Q: How can a nanobody cover exposed nonpolar side chains on a helical surface while satisfying the charged and polar groups around them? The target is a DUF2202 domain-containing protein from Pseudomonadota.

Target: MDQLTDSEIRVLHEALDDEYRAWATYNQVLADFGDVRPFSNIRDAEARHIEALCGLFTRYGLPISENPWPGKVERYPSVRAACEAGVAAEIANGEMYERLLGMTQRPDILIVLQNLCEASQQRHLVAFQRCAQRP

Starting nanobody: QVQLQESGGGLVQAGGSLRLSCAASGSNLYIIQMGWYRQAPGKQRELVAVIAGGDTNYADSVKGRFTISRDNAKNTVYLQMDSLRPEDTAVYYCNAKVIASVAGNYWGQGTQVTVSS

Predicted starting complex, target first:
Amino acid sequence: MDQLTDSEIRVLHEALDDEYRAWATYNQVLADFGDVRPFSNIRDAEARHIEALCGLFTRYGLPISENPWPGKVERYPSVRAACEAGVAAEIANGEMYERLLGMTQRPDILIVLQNLCEASQQRHLVAFQRCAQRP
Amino acid sequence: QVQLQESGGGLVQAGGSLRLSCAASGSNLYIIQMGWYRQAPGKQRELVAVIAGGDTNYADSVKGRFTISRDNAKNTVYLQMDSLRPEDTAVYYCNAKVIASVAGNYWGQGTQVTVSS
């Protein structure tokens, strides 16, 4: 197995940290407001994204650190406020993935990042936009 | 909370085989990696093998002799240890990394593996 470059290692860590933060944020919303959509569905999707990234960490022999974000994420006064924040977070996530996709040529890493970007931009962002627009 | 229970350790002659099992129980929100580590007397705990989905990684010292596998339905990881050597003697610890709000890294109590010459 070829070793990853320092840049590629940073790509994986940045992606994992962002997915960790998203999971912790959405989990906090569920703790505060109960099992509300779209947060329940999206939190579960973030867990699958974390699993996919950790498969890459395992494949390349990289240590997996604990999620540092539980207890450290912002809390919101309402589900609507959380959804508005979700829209902003998913837009930022898309920008991150566009940058990260330019930082590696490895097909296995690229396909994971592309899938995560697609989920964020085509499903999560749309779900949060719908939630934020509800009366 | 996740609790890990190892089994399958014991005494075996060099060249022999053992199969370790580690069953995860309790609140099993999302286990993202499971694995085996070992610690011989006077040495630091070292990675033996890890598994996440279909991806595995092994310490160089055990490649070709040890095989890690996982039964997701049972939340159980296995370590098949073949061609055992005296230097494989150690306490073997199961590890699970989870996505959790409290602690994301869980360890079993360890199981002794002793390989006699």

A: Every structure and outcome here is computed, with nothing measured in a lab. Numbering runs sequentially along each chain, not by an antibody scheme. Substitutions are always in the binder, made on the current lead, initially the starting nanobody.

Q: What do Asp55 to Glu, Lys97 to Asn and Gly104 to Thr do to affinity?

A: They sharply lower predicted affinity. In CDR2, Glu55 keeps the salt bridge to target Arg59. In CDR3, Thr104 gains a hydrogen bond to target Glu66, but the shorter Asn97 nearly loses target Ile64. No single substitution can be blamed.

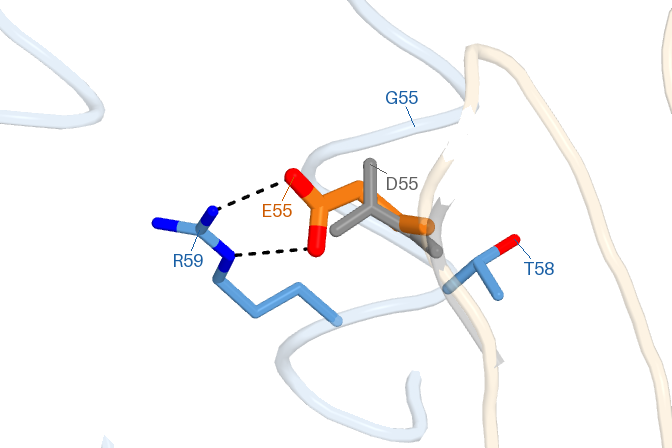
Asp55 to Glu beside target Gly55, Thr58 and Arg59, with the old side chain gray, the new one orange and target residues blue. Dashes in these pictures mark polar contacts in a single prediction; the discussion ignores those that don't recur across predictions.

Q: Is Ile32 to Glu, Val50 to Leu and Gly104 to Thr better, worse or the same?

A: Far worse, with no reliable binding mode predicted. Ile32 in CDR1 lies against target Ile50, Glu51 and Cys54, where a carboxylate is plausibly unwelcome.

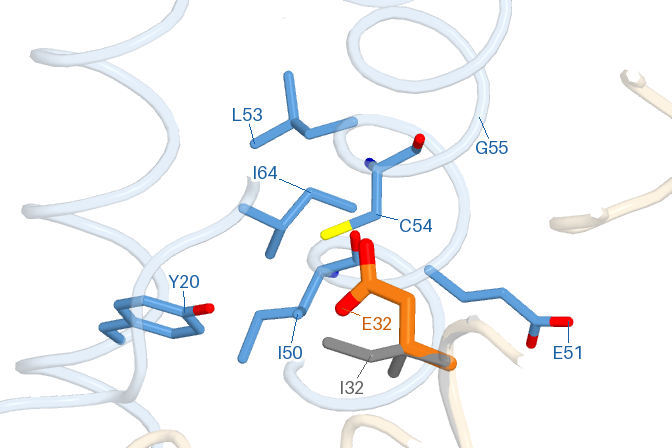
Ile32 to Glu, overlaid on the earlier pose, near target Ile50, Glu51 and Cys54.

Q: Claim: Gln33 to Asn, Asn57 to Leu and Ile99 to Phe improve binding. Agree?

A: Disagree; predicted binding is far worse, and the placement uncertain. In the current lead, Gln33 and Asn57 hydrogen-bond to target Thr58. Shortening one and making the other nonpolar may break those bonds.

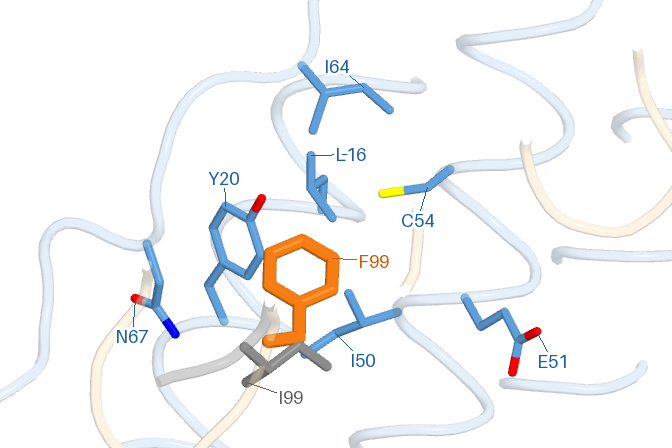
Ile99 to Phe, overlaid on the earlier pose, near target Tyr20 and Ile50.

Q: How do Ile32 to Met, Asn57 to Asp and Gly104 to Leu affect affinity?

A: Predicted affinity falls steeply, leaving no dependable complex. Asn57 bonds to the target backbone at Thr58 and Arg59, and aspartate's lack of a side-chain donor may contribute.

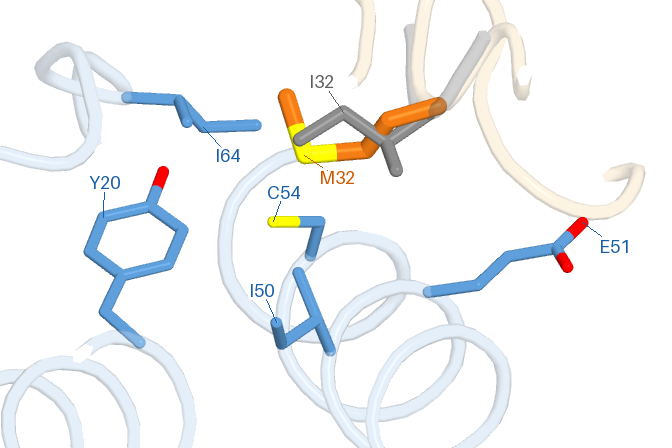
Ile32 to Met, overlaid on the earlier pose, near target Ile50 and Cys54.

Q: Is Ile99 to Arg alone better, worse or the same?

A: Far worse, and the prediction finds no settled arrangement. Ile99 in CDR3 rests on target Trp23, Ala47 and Ile50, a nonpolar patch that probably resists burying a charge.

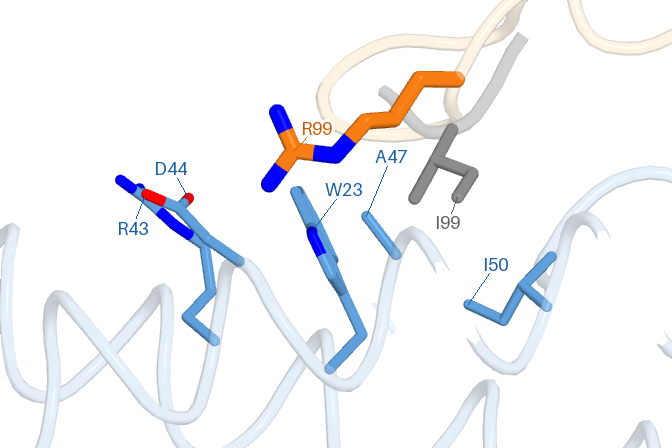
Ile99 to Arg near target Trp23, Ala47 and Ile50.

Q: Claim: Asp55 to Asn, Asn57 to Tyr and Lys97 to Asn beat the current lead. Agree?

A: Disagree; the design is predicted to bind far worse. The original residues meet target Arg59, Thr58 and Ile64, but without a trustworthy new structure, the cause stays open.

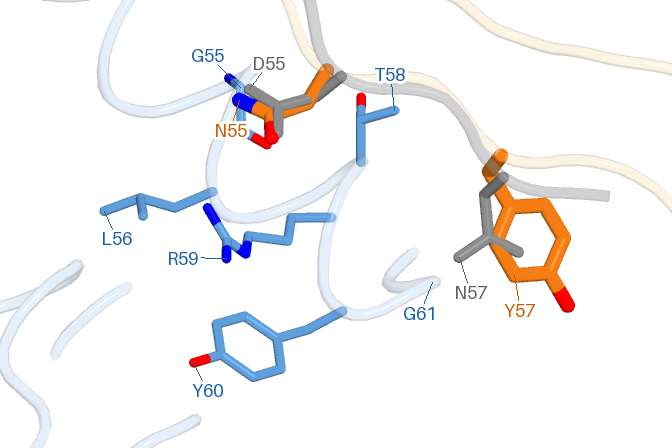
Asp55 to Asn and Asn57 to Tyr near target Thr58 and Arg59.

Q: What does Ile99 to Leu do to affinity?

A: It raises predicted affinity, and this design becomes the current lead. Leu99 keeps target Trp23, Ala47 and Ile50 and adds Tyr20. Branching farther from the backbone apparently fits the same nonpolar volume better to this patch.

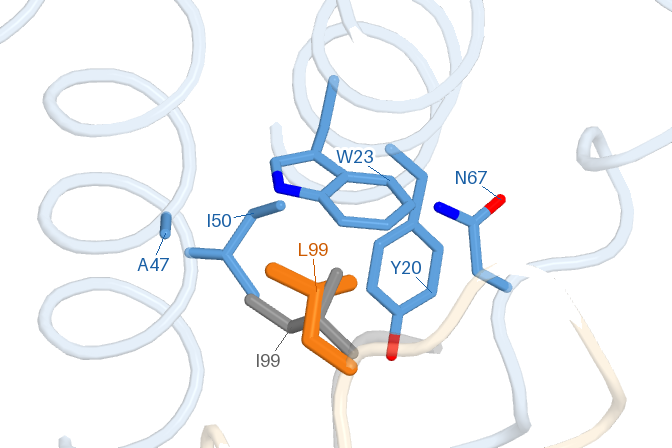
Ile99 to Leu near target Tyr20, Trp23, Ala47 and Ile50.

Q: Is Asp55 to Ser, Asn57 to Arg and Leu99 to Val better, worse or the same?

A: Far worse, by prediction. The smaller Val99 loses target Tyr20 and Ala47, Ser55 gives up the salt bridge to target Arg59, and Arg57 drops the backbone bond to target Thr58.

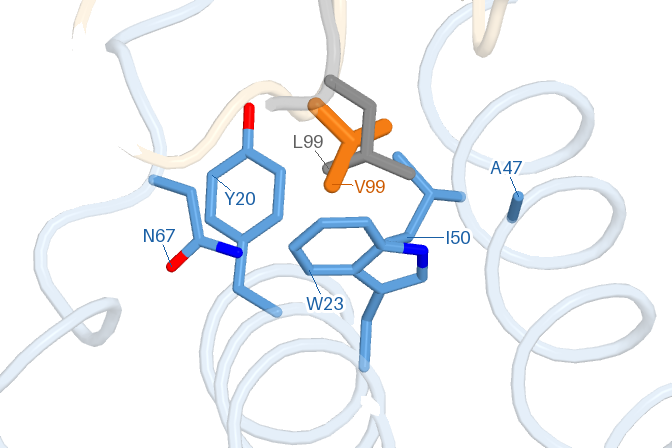
Leu99 to Val near target Tyr20, Trp23 and Ile50.

Q: Claim: Thr56 to Leu, Leu99 to Met and Asn105 to Lys make a better binder. Agree?

A: Disagree; modelled binding is much weaker. Met99 misses target Tyr20. Lys105 loses the backbone hydrogen bond and most contact with target Glu66, despite their opposite charges. Leu56 stays peripheral.

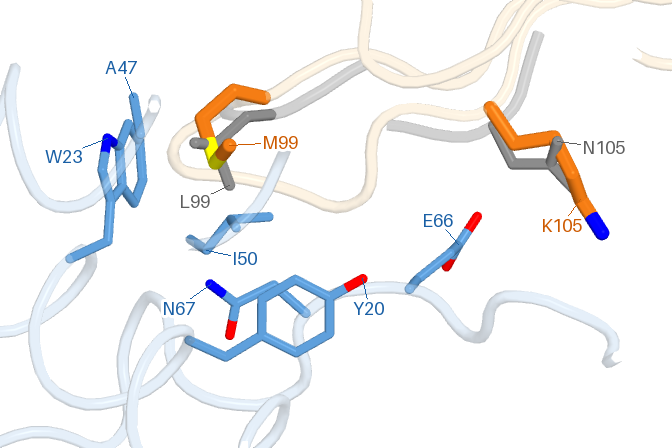
Leu99 to Met and Asn105 to Lys near target Tyr20, Trp23 and Glu66.

Q: How does Ile32 to Pro affect affinity?

A: Expected affinity drops greatly, with no credible placement. Ile32 lies against target Ile50; proline may lose that contact or distort CDR1, since it constrains the backbone and lacks an amide hydrogen.

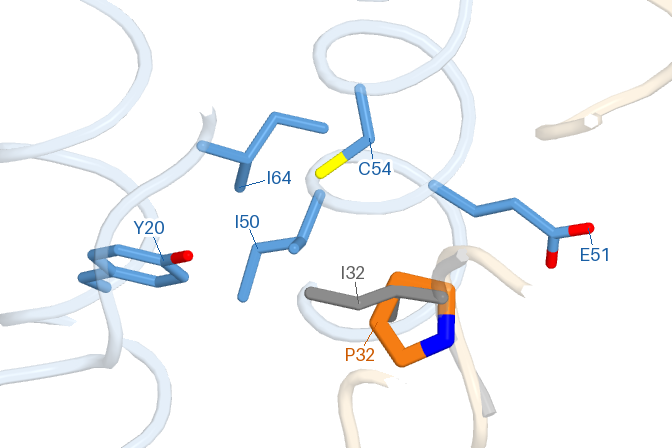
Ile32 to Pro near target Ile50 and Cys54.

Q: Is Val50 to Asn, Ser101 to Asn and Gly104 to Val better, worse or the same?

A: Worse, as predicted here. Asn101 preserves a hydrogen bond to target Asn27, and Val104 stays marginal. Binder positions 50, 52, 55 and 57 all loosen their hold on target Thr58, a likely explanation.

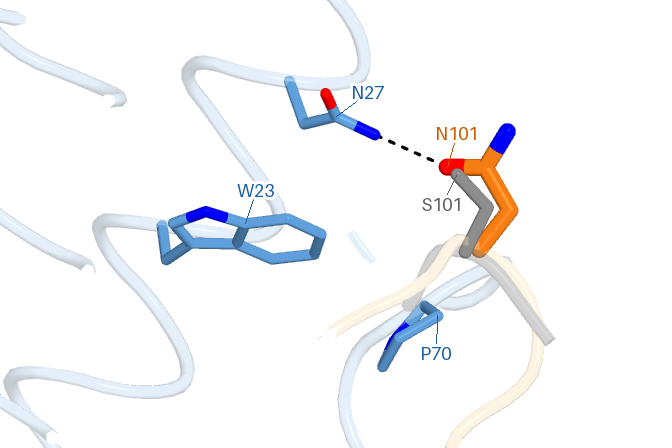
Ser101 to Asn near target Trp23, Asn27 and Pro70.

Q: Claim: Gln33 to Asp, Asn57 to Gln and Leu99 to Lys improve on the current lead. Agree?

A: Disagree; predicted binding is far worse and the geometry unresolved. Both hydrogen-bonding partners of target Thr58 change, and a charge replaces leucine at the nonpolar patch. Any of these could hurt.

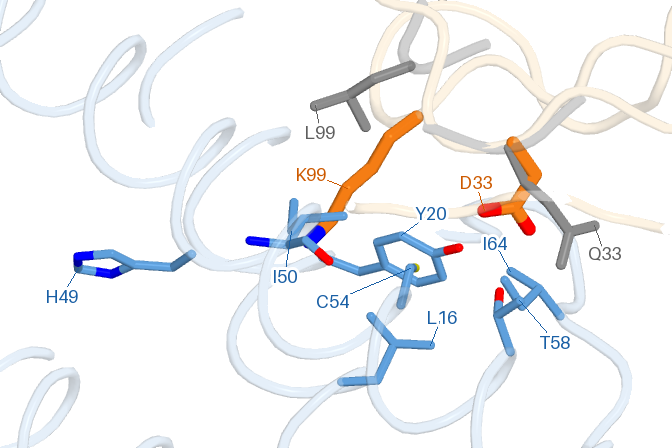
Leu99 to Lys and Gln33 to Asp, overlaid on the earlier pose, near target Tyr20, Ile50 and Thr58.

Q: What does Ile51 to His do to affinity?

A: Nothing meaningful; predicted affinity holds steady, and the current lead stays. Ile51 in CDR2 only grazes target Thr58, and histidine makes no lasting contact. Other contacts with that threonine disappear, including Gln33's hydrogen bond, so not all seem essential.

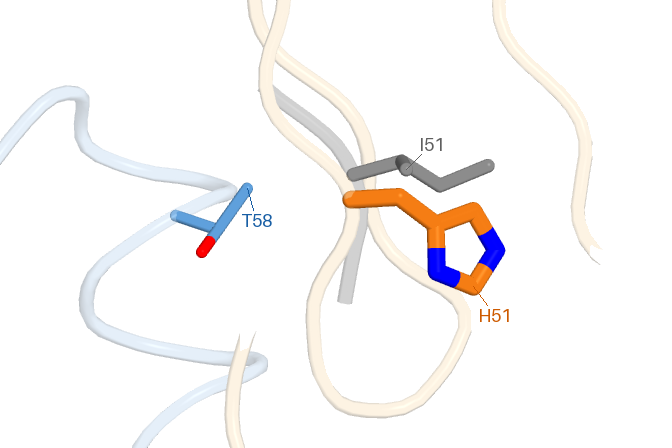
Ile51 to His near target Thr58.

Q: Is Asn57 to Arg, Lys97 to Leu and Leu99 to Ile better, worse or the same?

A: Far worse in the prediction. Arg57 trades its bonds to the target backbone for contact with target Gly61, and Ile99 loses target Tyr20. Leu97 keeps target Ile64 and adds Glu66, evidently without compensating.

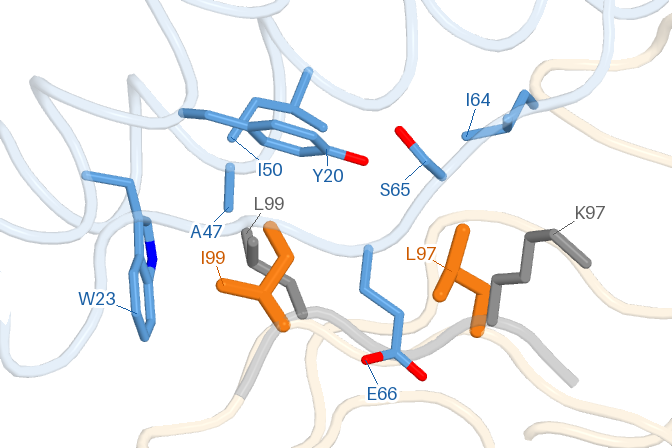
Leu99 to Ile and Lys97 to Leu near target Tyr20, Ile64 and Glu66.

Q: Claim: Tyr30 to Ile, Leu99 to Arg and Ala100 to Ser strengthen binding. Agree?

A: Disagree; computed binding is much weaker, with no convincing complex. Isoleucine lacks the hydroxyl of Tyr30, which hydrogen-bonds to target Glu51, and arginine at binder position 99 already fares badly alone.

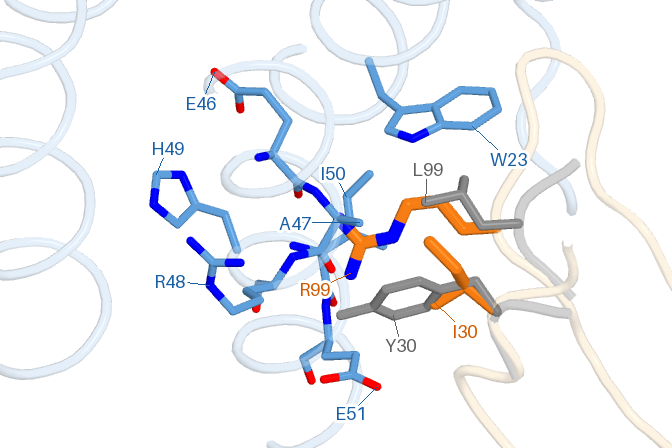
Leu99 to Arg and Tyr30 to Ile, overlaid on the earlier pose, near target Trp23, Ala47 and Glu51.

Q: How does Asn57 to Ser affect affinity?

A: It greatly lowers predicted affinity. Serine loses the hydrogen bonds to the target backbone at Thr58 and Arg59, probably because it is shorter and lacks the amide. A new salt bridge from binder Arg70 to target Glu51 does not offset this.

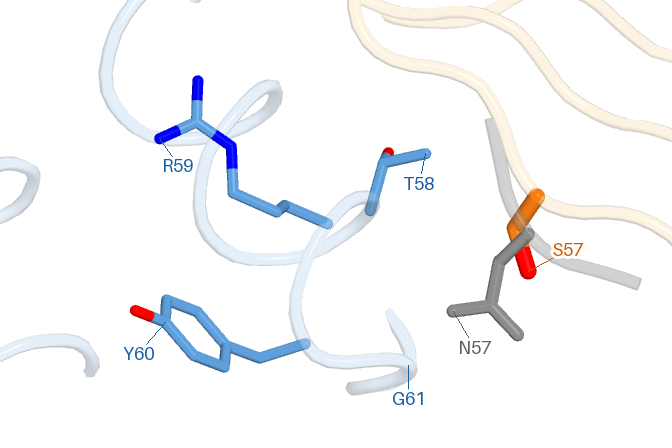
Asn57 to Ser near target Thr58 and Arg59.

Q: Is Gly53 to Ala, Asp55 to Asn and Ala100 to Ser better, worse or the same?

A: Better in the prediction, making this the current lead. Ala53 adds a methyl group against target Glu51, where glycine has no steady contact. Asn55 replaces the salt bridge to target Arg59 with a hydrogen bond, while Ser100 still only brushes target Trp23 and Pro70. The credit cannot be divided.

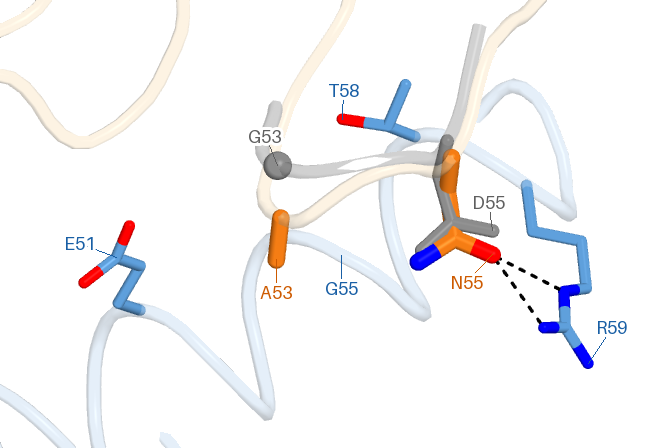
Asp55 to Asn and Gly53 to Ala near target Glu51 and Arg59.

Q: Which design is best overall?

A: The one carrying Gly53 to Ala, Asp55 to Asn, Ile99 to Leu and Ala100 to Ser. It is predicted to bind better than the start, with a confidently modelled interface.

Final nanobody: QVQLQESGGGLVQAGGSLRLSCAASGSNLYIIQMGWYRQAPGKQRELVAVIAAGNTNYADSVKGRFTISRDNAKNTVYLQMDSLRPEDTAVYYCNAKVLSSVAGNYWGQGTQVTVSS

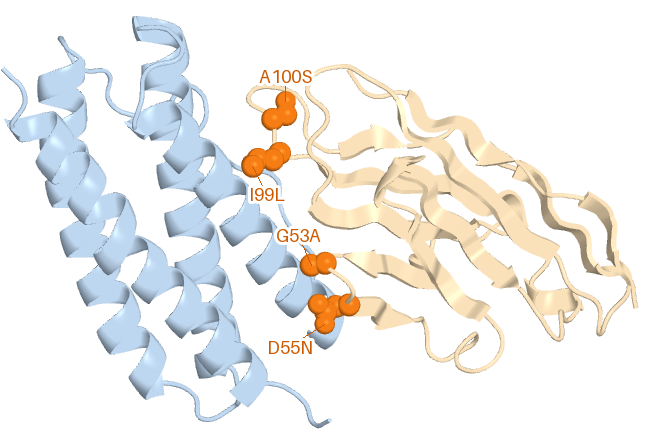
The whole final complex, with the target pale blue, the binder pale orange and side chains that differ from the start as orange spheres.

Q: What does this target want from a binder?

A: The predictions most clearly favor leucine at binder position 99, against target Tyr20, Trp23, Ala47 and Ile50, and asparagine at 57, bonding to the target backbone at Thr58 and Arg59. They also favor keeping nonpolar Ile32 beside target Ile50.

The best design retains Tyr30, Gln33, Lys97 and Asn105, meeting target Glu51, Thr58, Ile64 and Glu66 respectively, though none is varied alone. It accommodates alanine at 53 and needs no negative charge at 55.

The predictions disfavor arginine at 99, serine at 57 and proline at 32. Every other replacement of Asn57 or Leu99 also fares poorly, though those come in combinations.